The target is the addiction module toxin RelE, from Archaea.

Target sequence: MRNYEIKPYLKEILSKLSKKDKLMYERVLNKIEEIININDIEHYKNLRYDLKNKKRVHLGHFVLVFTYNKEVDAISFVDFGHHDEVYERDK

Starting binder sequence: LKKIISYLQQLEVLTKEMIATGDEKVFEKIKKVYAKTVKQAKKEEGKIDYNLLAHYNVRLYLGLDIQDWNGFLKHAIGFKKSVEKIANQ

Structure prediction before any mutation:
């Protein structure tokens, strides 16, 4: 299991989900659990082709965004939301 | 595995107290015991299925961080029971 953190922006989103959409909350937590255990973290695609450290995974029309620091083998979960909104605010 | 079970039992008692009192001193104790639990689970990770470790780590870490005490309690109890089953095999 890799070292990981959840950034404050995503913590706020997850806190709201835990109260308002428990099904989506559990889906996001299941995906986080999967990501921290995977052997080939580099398999995940970049959020944008020019953003080498930001990776994404789709949960339907929603996107979970994380960064991977290979020097320390650590993951930082940074954003979750509808794909239109996530890509727009990553500009 | 006995140390992990002991720490999880302490977390169960402390979290019930936290729910009942809202006392910040109890919160500080929970943070300290949780840190010990994580450290001990890392030392013994070969004895516990890595999927089980990840499942409860994510839920306890987040529950503590967003102060979801009912969720944290549920997962502390669940993890304790799972580790007890392993210890009794």
């Amino acid at each position: 299991m890799r070292n990981y953190e959840i950034k404050p922006y995503l913590k706020e989103i997850l806190s709201k989900l835990s109260k308002k959409d428990k099904l989506m909350y559990e889906r996001v937590l299941n995906k986080i659990e999967e990501i921290i255990n995977i052997n080939d973290i580099e398999h995940y695609k970049n959020l944008r082709y020019d953003l080498k450290n930001k990776k994404r995974v789709h949960l339907g029309h929603f996107v979970l965004v994380f960064t991977y620091n290979k020097e320390v083998d650590a993951i930082s979960f940074v954003d979750f939301g509808h794909h239109d909104e996530v890509y727009e605010r990553d500009k | 595995l006995k140390k992990i079970i002991s720490y999880l039992q302490q977390l169960e008692v402390l979290t019930k107290e936290m729910i009942a009192t809202g006392d910040e001193k109890v919160f500080e104790k929970i943070k300290k015991v949780y840190a010990k639990t994580v450290k001990q689970a890392k030392k013994e990770e070969g004895k516990i299925d890595y999927n089980l470790l990840a499942h409860y780590n994510v839920r306890l870490y987040l529950g503590l961080d967003i102060q979801d005490w009912n969720g944290f309690l549920k997962h502390a109890i669940g993890f304790k029971k799972s580790v007890e089953k392993i210890a009794n095999q």

Every structure described here, and every gain, loss or lack of change in binding, is computed rather than measured.

After V58->D, the binder is predicted to hold the target far more loosely than the starting sequence does. V58, on binder helix 3, rests against target L29, I32 and E33, whereas the aspartate variant has no reliable bound pose. A negative charge is probably a poor match for two nonpolar side chains and a glutamate.

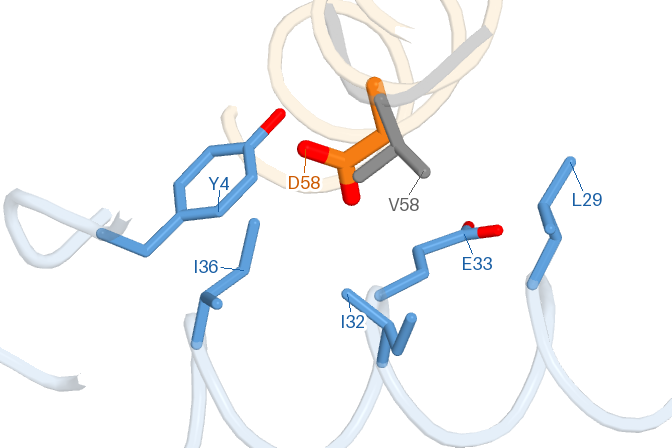
V58->D laid onto the parent's pose near target L29, I32 and E33, with the old side chain in gray, the new one in orange and target residues in blue. Each close-up shows one of several predicted models, with close polar atoms joined by dashes; the text follows the consensus of the predictions, so the two can differ.

The verdict on L62->K is reduced predicted binding. One turn further along helix 3, L62 meets target L14, Y25 and L29. With lysine there, the binder cannot be placed with confidence, plausibly because this hydrophobic patch offers nothing to offset a charge. The starting design remains the parent sequence.

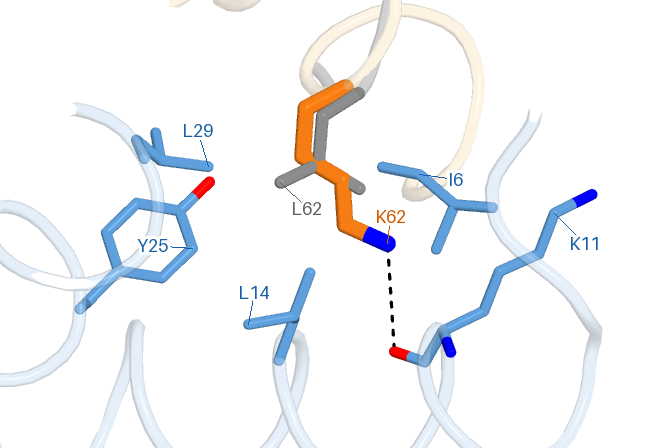
L62->K with target I6, K11, L14, Y25 and L29.

With D65->K, predicted affinity for the target improves greatly. D65, on helix 3, forms a salt bridge with target K11; the lysine still touches K11 but gives up the bridge. Nearby, binder L62 trades target Y25 for I6, and binder I66 picks up Y25. This repacking may help, though the contacts do not readily explain so large a gain from losing a charge pair. K65 becomes part of the parent sequence.

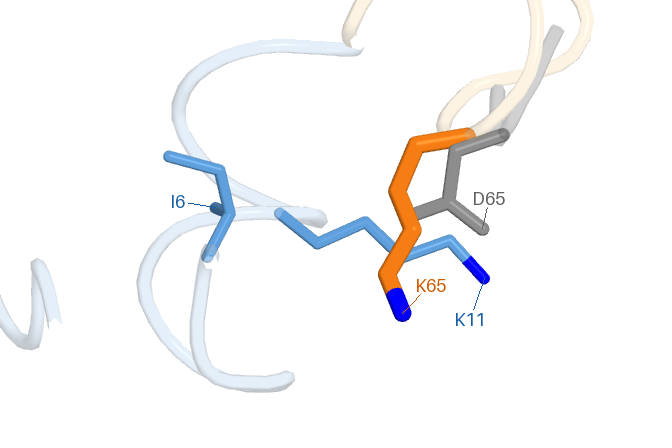
D65->K beside target I6 and K11.

Applied to the new parent sequence, L62->Y is computed to disfavor binding. Tyrosine keeps the leucine's contacts with target I6, L14 and L29 and also reaches Y4 and I32. Binder N57 and Y61 gain hydrogen bonds involving backbone atoms, while binder Y50 loses one to the backbone of target M1. The ring may be too bulky to sit comfortably despite its added contacts, and the swap is dropped.

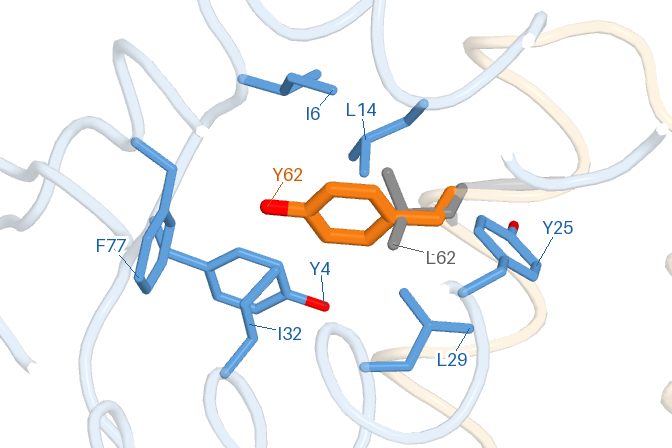
L62->Y among target Y4, I6, L14, L29 and I32.

Once V58->A is in the sequence, affinity is expected to be much lower. Alanine touches target E33 and I36 and makes a backbone hydrogen bond to Y4, but it lacks the valine's contacts with L29 and I32. Binder N57 also loses its hydrogen bond to target Y4. Together with the aspartate variant, this suggests that position 58 needs enough nonpolar bulk to cover that patch.

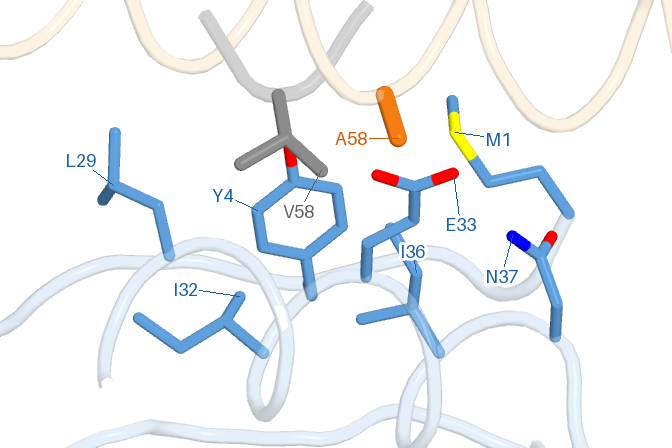
V58->A with target Y4, L29, I32, E33 and I36.

After R59->L, the modelled binder grips the target much more loosely than the parent sequence does. R59, on helix 3, forms salt bridges with target E26 and E33, hydrogen-bonds to N30 and lies against L29. Leucine can supply none of those polar interactions, which is the likely reason the variant has no dependable pose.

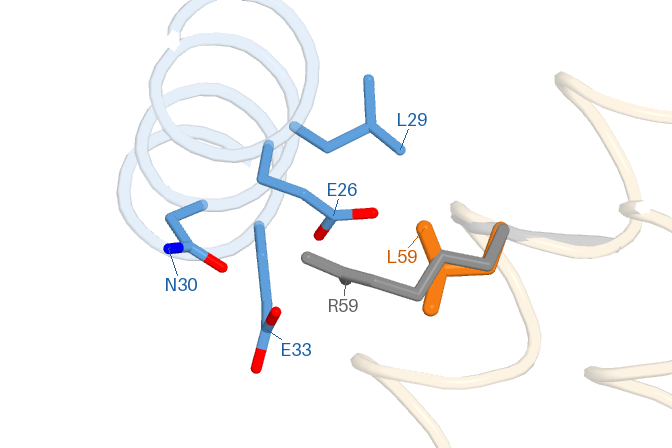
R59->L laid onto the parent's pose, with target E26, L29, N30 and E33.

The verdict on H55->F is essentially unchanged binding in the prediction. In the parent sequence, H55 of helix 3 leans on target E33. Phenylalanine only grazes that residue, while binder A54 comes into contact with it. Another flat ring appears acceptable here, but it brings no advantage and histidine stays.

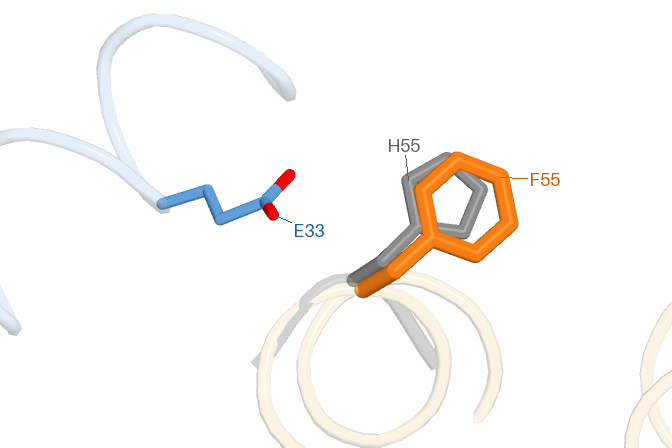
H55->F next to target E33.

With H75->N, predicted affinity is maintained. Position 75 lies on binder helix 4, and neither histidine nor asparagine makes a lasting contact with the target. A neutral result fits a site outside the interface, and the swap is not kept.

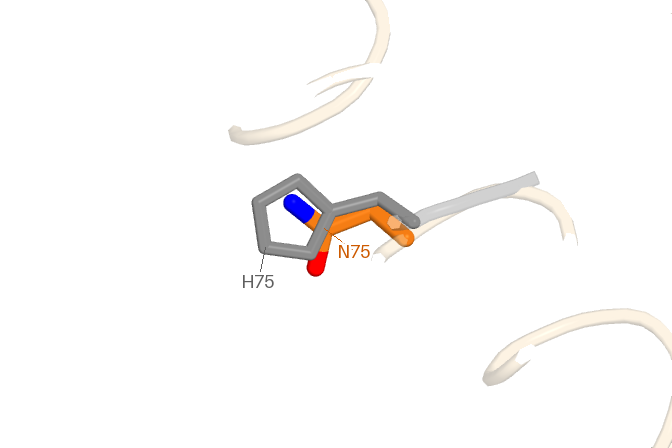
H75->N, with no target residue close enough to be drawn.

Applied to the parent sequence, which now carries K65, V58->D strongly disfavors predicted binding. As in the starting background, the valine's packing against target L29, I32 and E33 gives way to an uncertain pose. The gain at position 65 evidently cannot make up for a carboxylate at this largely nonpolar spot.

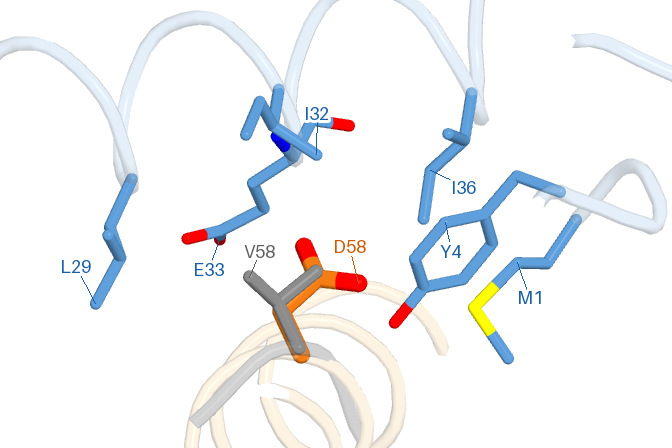
V58->D laid onto the pose of the K65 parent, with target L29, I32, E33 and I36.

Once L62->R is in the sequence, computed affinity is much lower. Leucine lies against target I6, L14 and L29, and no trustworthy complex emerges with arginine in its place. Both positively charged replacements at position 62 thus fare poorly, supporting the inference that this hydrophobic surface does not accept a long, charged side chain.

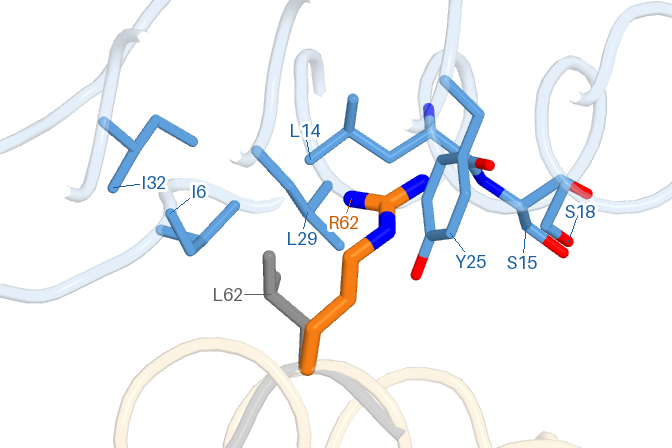
L62->R laid onto the parent's pose, with target I6, L14, Y25 and L29.

After H55->N, the binder is expected to hold on far more loosely than the parent sequence does. Asparagine still touches target E33 and even hydrogen-bonds to it, but binder V58 loses contact with target L29. The contacts at position 55 do not themselves explain the drop. Since phenylalanine is tolerated, a ring here may help to seat the neighboring part of the helix.

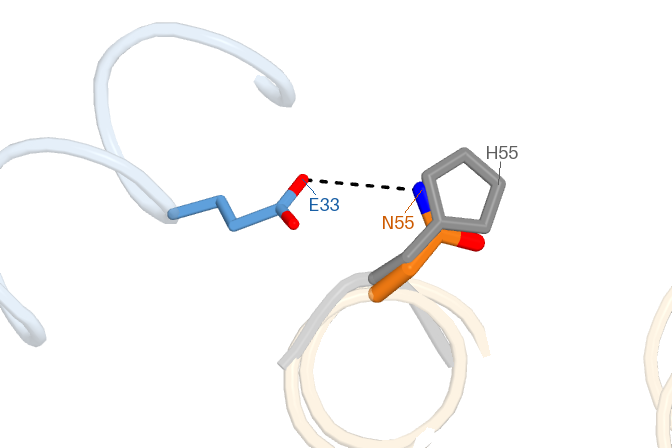
H55->N next to target E33.

The verdict on S6->K is about the same predicted binding. This position is on binder helix 1, where neither serine nor lysine engages the target consistently. The added charge seems to matter little there, and the parent sequence keeps its serine.

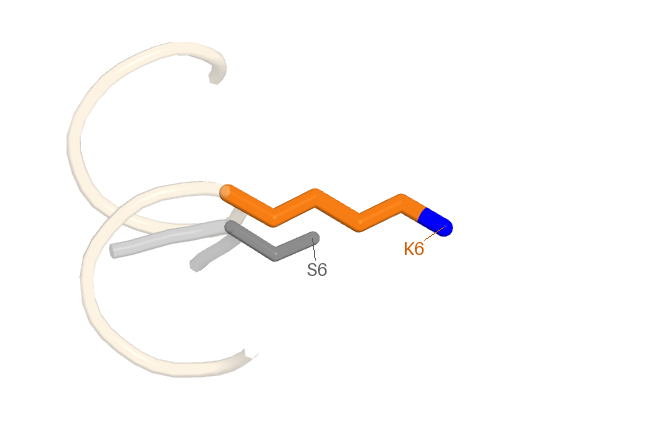
S6->K, with no target residue near enough to appear.

With N57->V, predicted affinity worsens sharply. N57, on helix 3, touches target M1 and hydrogen-bonds to Y4. Valine preserves the M1 contact but has no polar group for the bond, and its binder neighbor V58 comes away from target L29 and I32. The asparagine may therefore help to position the helix for packing. New contacts from binder K65 and I66 do not rescue the variant.

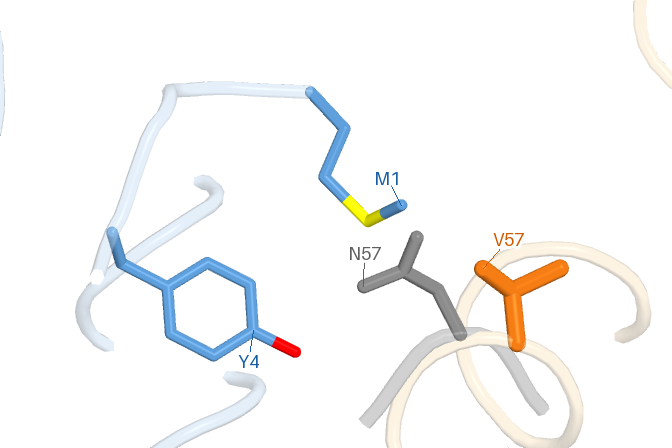
N57->V with target M1 and Y4.

Applied to the parent sequence, R59->K is predicted to disfavor binding strongly. The positive charge is conserved, yet the variant settles into no convincing pose. Arginine's broad guanidinium group can engage target E26, N30 and E33 together, which lysine's single amino group probably cannot. Taken with the leucine variant, this implies that neither charge nor nonpolar contact alone is enough.

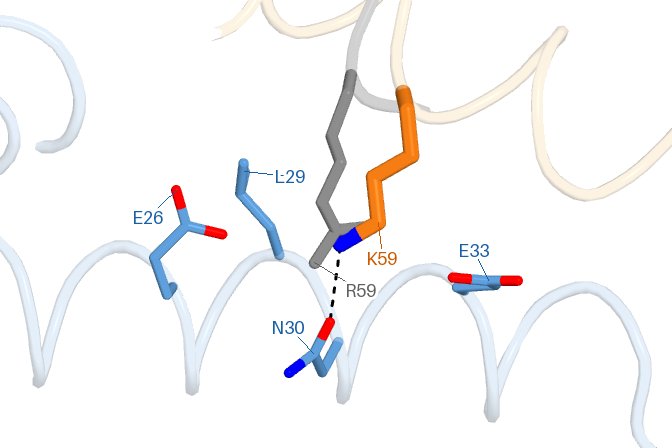
R59->K with target E26, L29, N30 and E33.

Once I66->W is in the sequence, modelled affinity falls steeply. I66, on helix 3, contacts target S15 and Y25, and tryptophan adds L14. Further back along the helix, however, binder V58 loses target I32 and binder R59 loses its hydrogen bond to target N30, while the bonds around target M1 rearrange. The large indole may shift the binder at the expense of its central contacts.

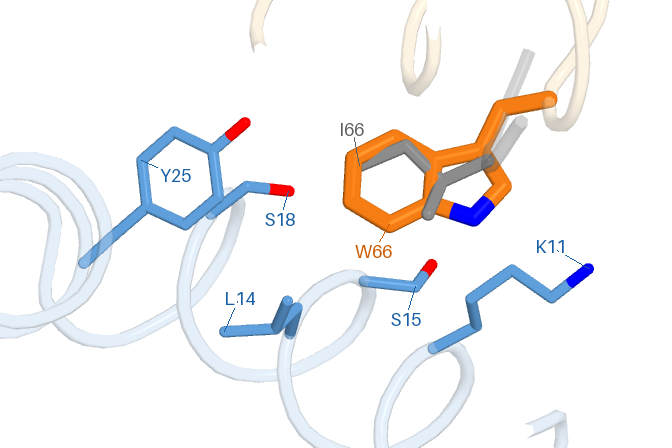
I66->W among target K11, L14, S15, S18 and Y25.

After Y50->K, the binder is predicted to hold the target more tightly than the parent sequence does. Y50, early in helix 3, lies against target N37 and hydrogen-bonds to the backbone of target M1. With lysine, these give way to a backbone hydrogen bond with N37, and binder A54 gains contact with target I36. A flexible side chain may let this end of the helix settle better. K50 joins K65 in the parent sequence.

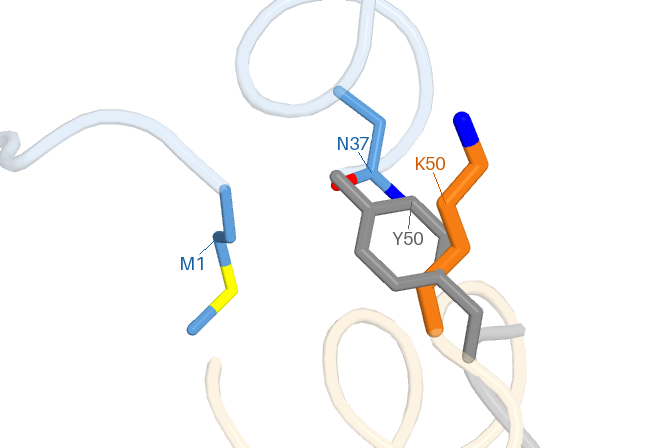
Y50->K with target M1 and N37.

The verdict on I66->A is greatly reduced predicted binding. Alanine stays against target S15 and adds a backbone hydrogen bond there, but no longer reaches Y25. Binder D68 gains contact with target S18 and a salt bridge with target K22, while at the other end binder K50 and A54 lose their links to target N37 and I36. With tryptophan also unfavorable, position 66 appears to need a hydrophobic side chain of intermediate size.

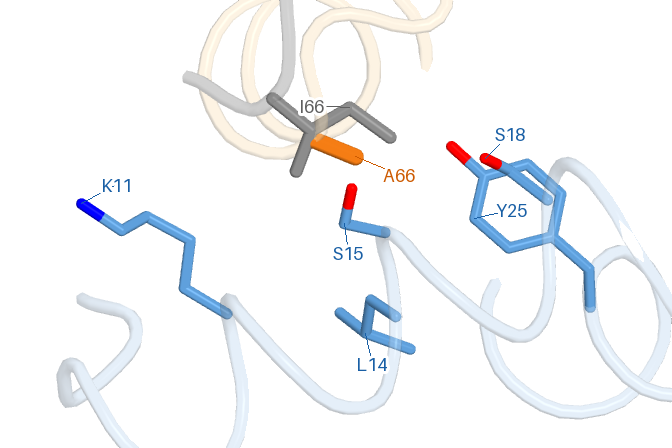
I66->A among target K11, L14, S15, S18 and Y25.

With L62->A, computed affinity improves. Of the leucine's contacts with target I6, L14 and L29, alanine retains only L29, but its neighbors gain. Binder Y61 now meets target E5 and hydrogen-bonds to the backbone of target I6, and binder I66 reaches target L14. A small nonpolar residue may let the helix sit closer, a reading that also fits the losses with lysine, arginine and tyrosine. A62 is carried forward.

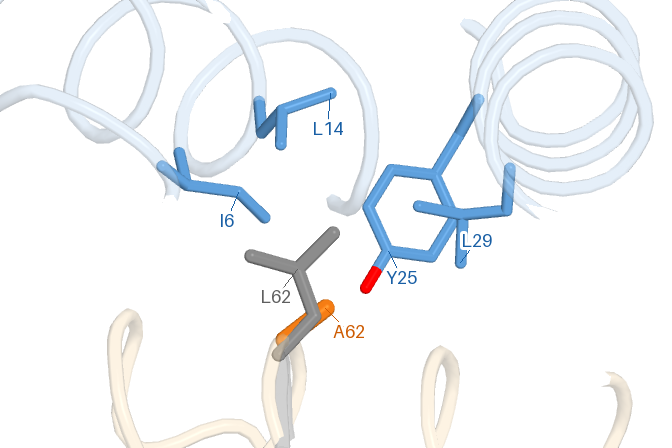
L62->A with target I6, L14, Y25 and L29.

Applied to this parent sequence, H55->Y is predicted to be binding-neutral. Here histidine both touches target E33 and hydrogen-bonds to it, while tyrosine keeps only the packing. As with phenylalanine, the ring seems to matter more than the bond, and the parent sequence is left as it is.

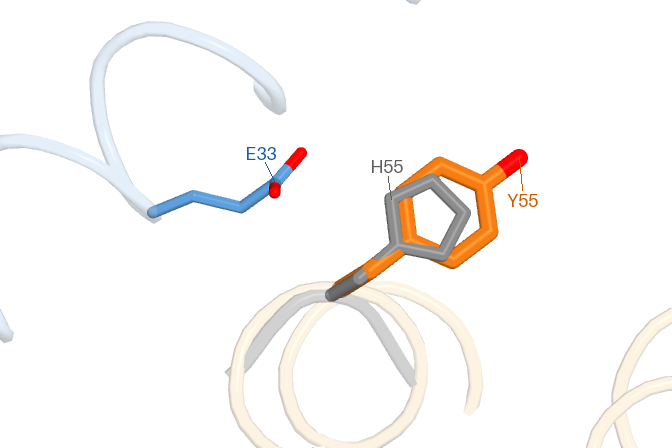
H55->Y next to target E33.

The best design of the series carries Y50->K + L62->A + D65->K and is predicted to bind far better than the starting sequence, with a confidently modelled interface.

Final binder sequence: LKKIISYLQQLEVLTKEMIATGDEKVFEKIKKVYAKTVKQAKKEEGKIDKNLLAHYNVRLYAGLKIQDWNGFLKHAIGFKKSVEKIANQ

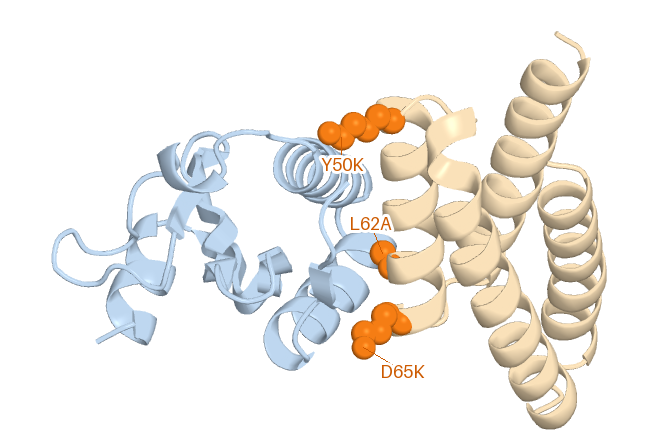
The whole final complex, with the target in pale blue, the binder in pale orange and the side chains that differ from the start as orange spheres.

The predictions favor a binder that meets this target along one helix, here helix 3, with positions 57 to 59 at its core. They favor asparagine at 57 to hydrogen-bond with target Y4, valine at 58 to cover target L29 and I32, and arginine at 59 to engage target E26, N30 and E33. Position 66 does best with a medium-sized hydrophobic residue, isoleucine, against target L14, S15 and Y25. Position 55 accepts histidine, phenylalanine or tyrosine beside target E33. Binder Y61 lies along target Y4, E5 and I6, although no variant tests it.

Around these residues, predicted binding is best with a small nonpolar side chain at 62 and with lysine at 50 and 65, even though lysine at 65 forgoes a salt bridge with target K11. The swaps at binder positions 6 and 75, outside the interface, make little difference. The predictions argue against aspartate or alanine at 58, positive charge or extra bulk at 62, a much larger or smaller residue at 66, asparagine at 55, valine at 57, and even the conservative lysine at 59. They also show that a side chain with more contacts need not make a better design, so each swap is best judged together with its effect on the rest of the helix.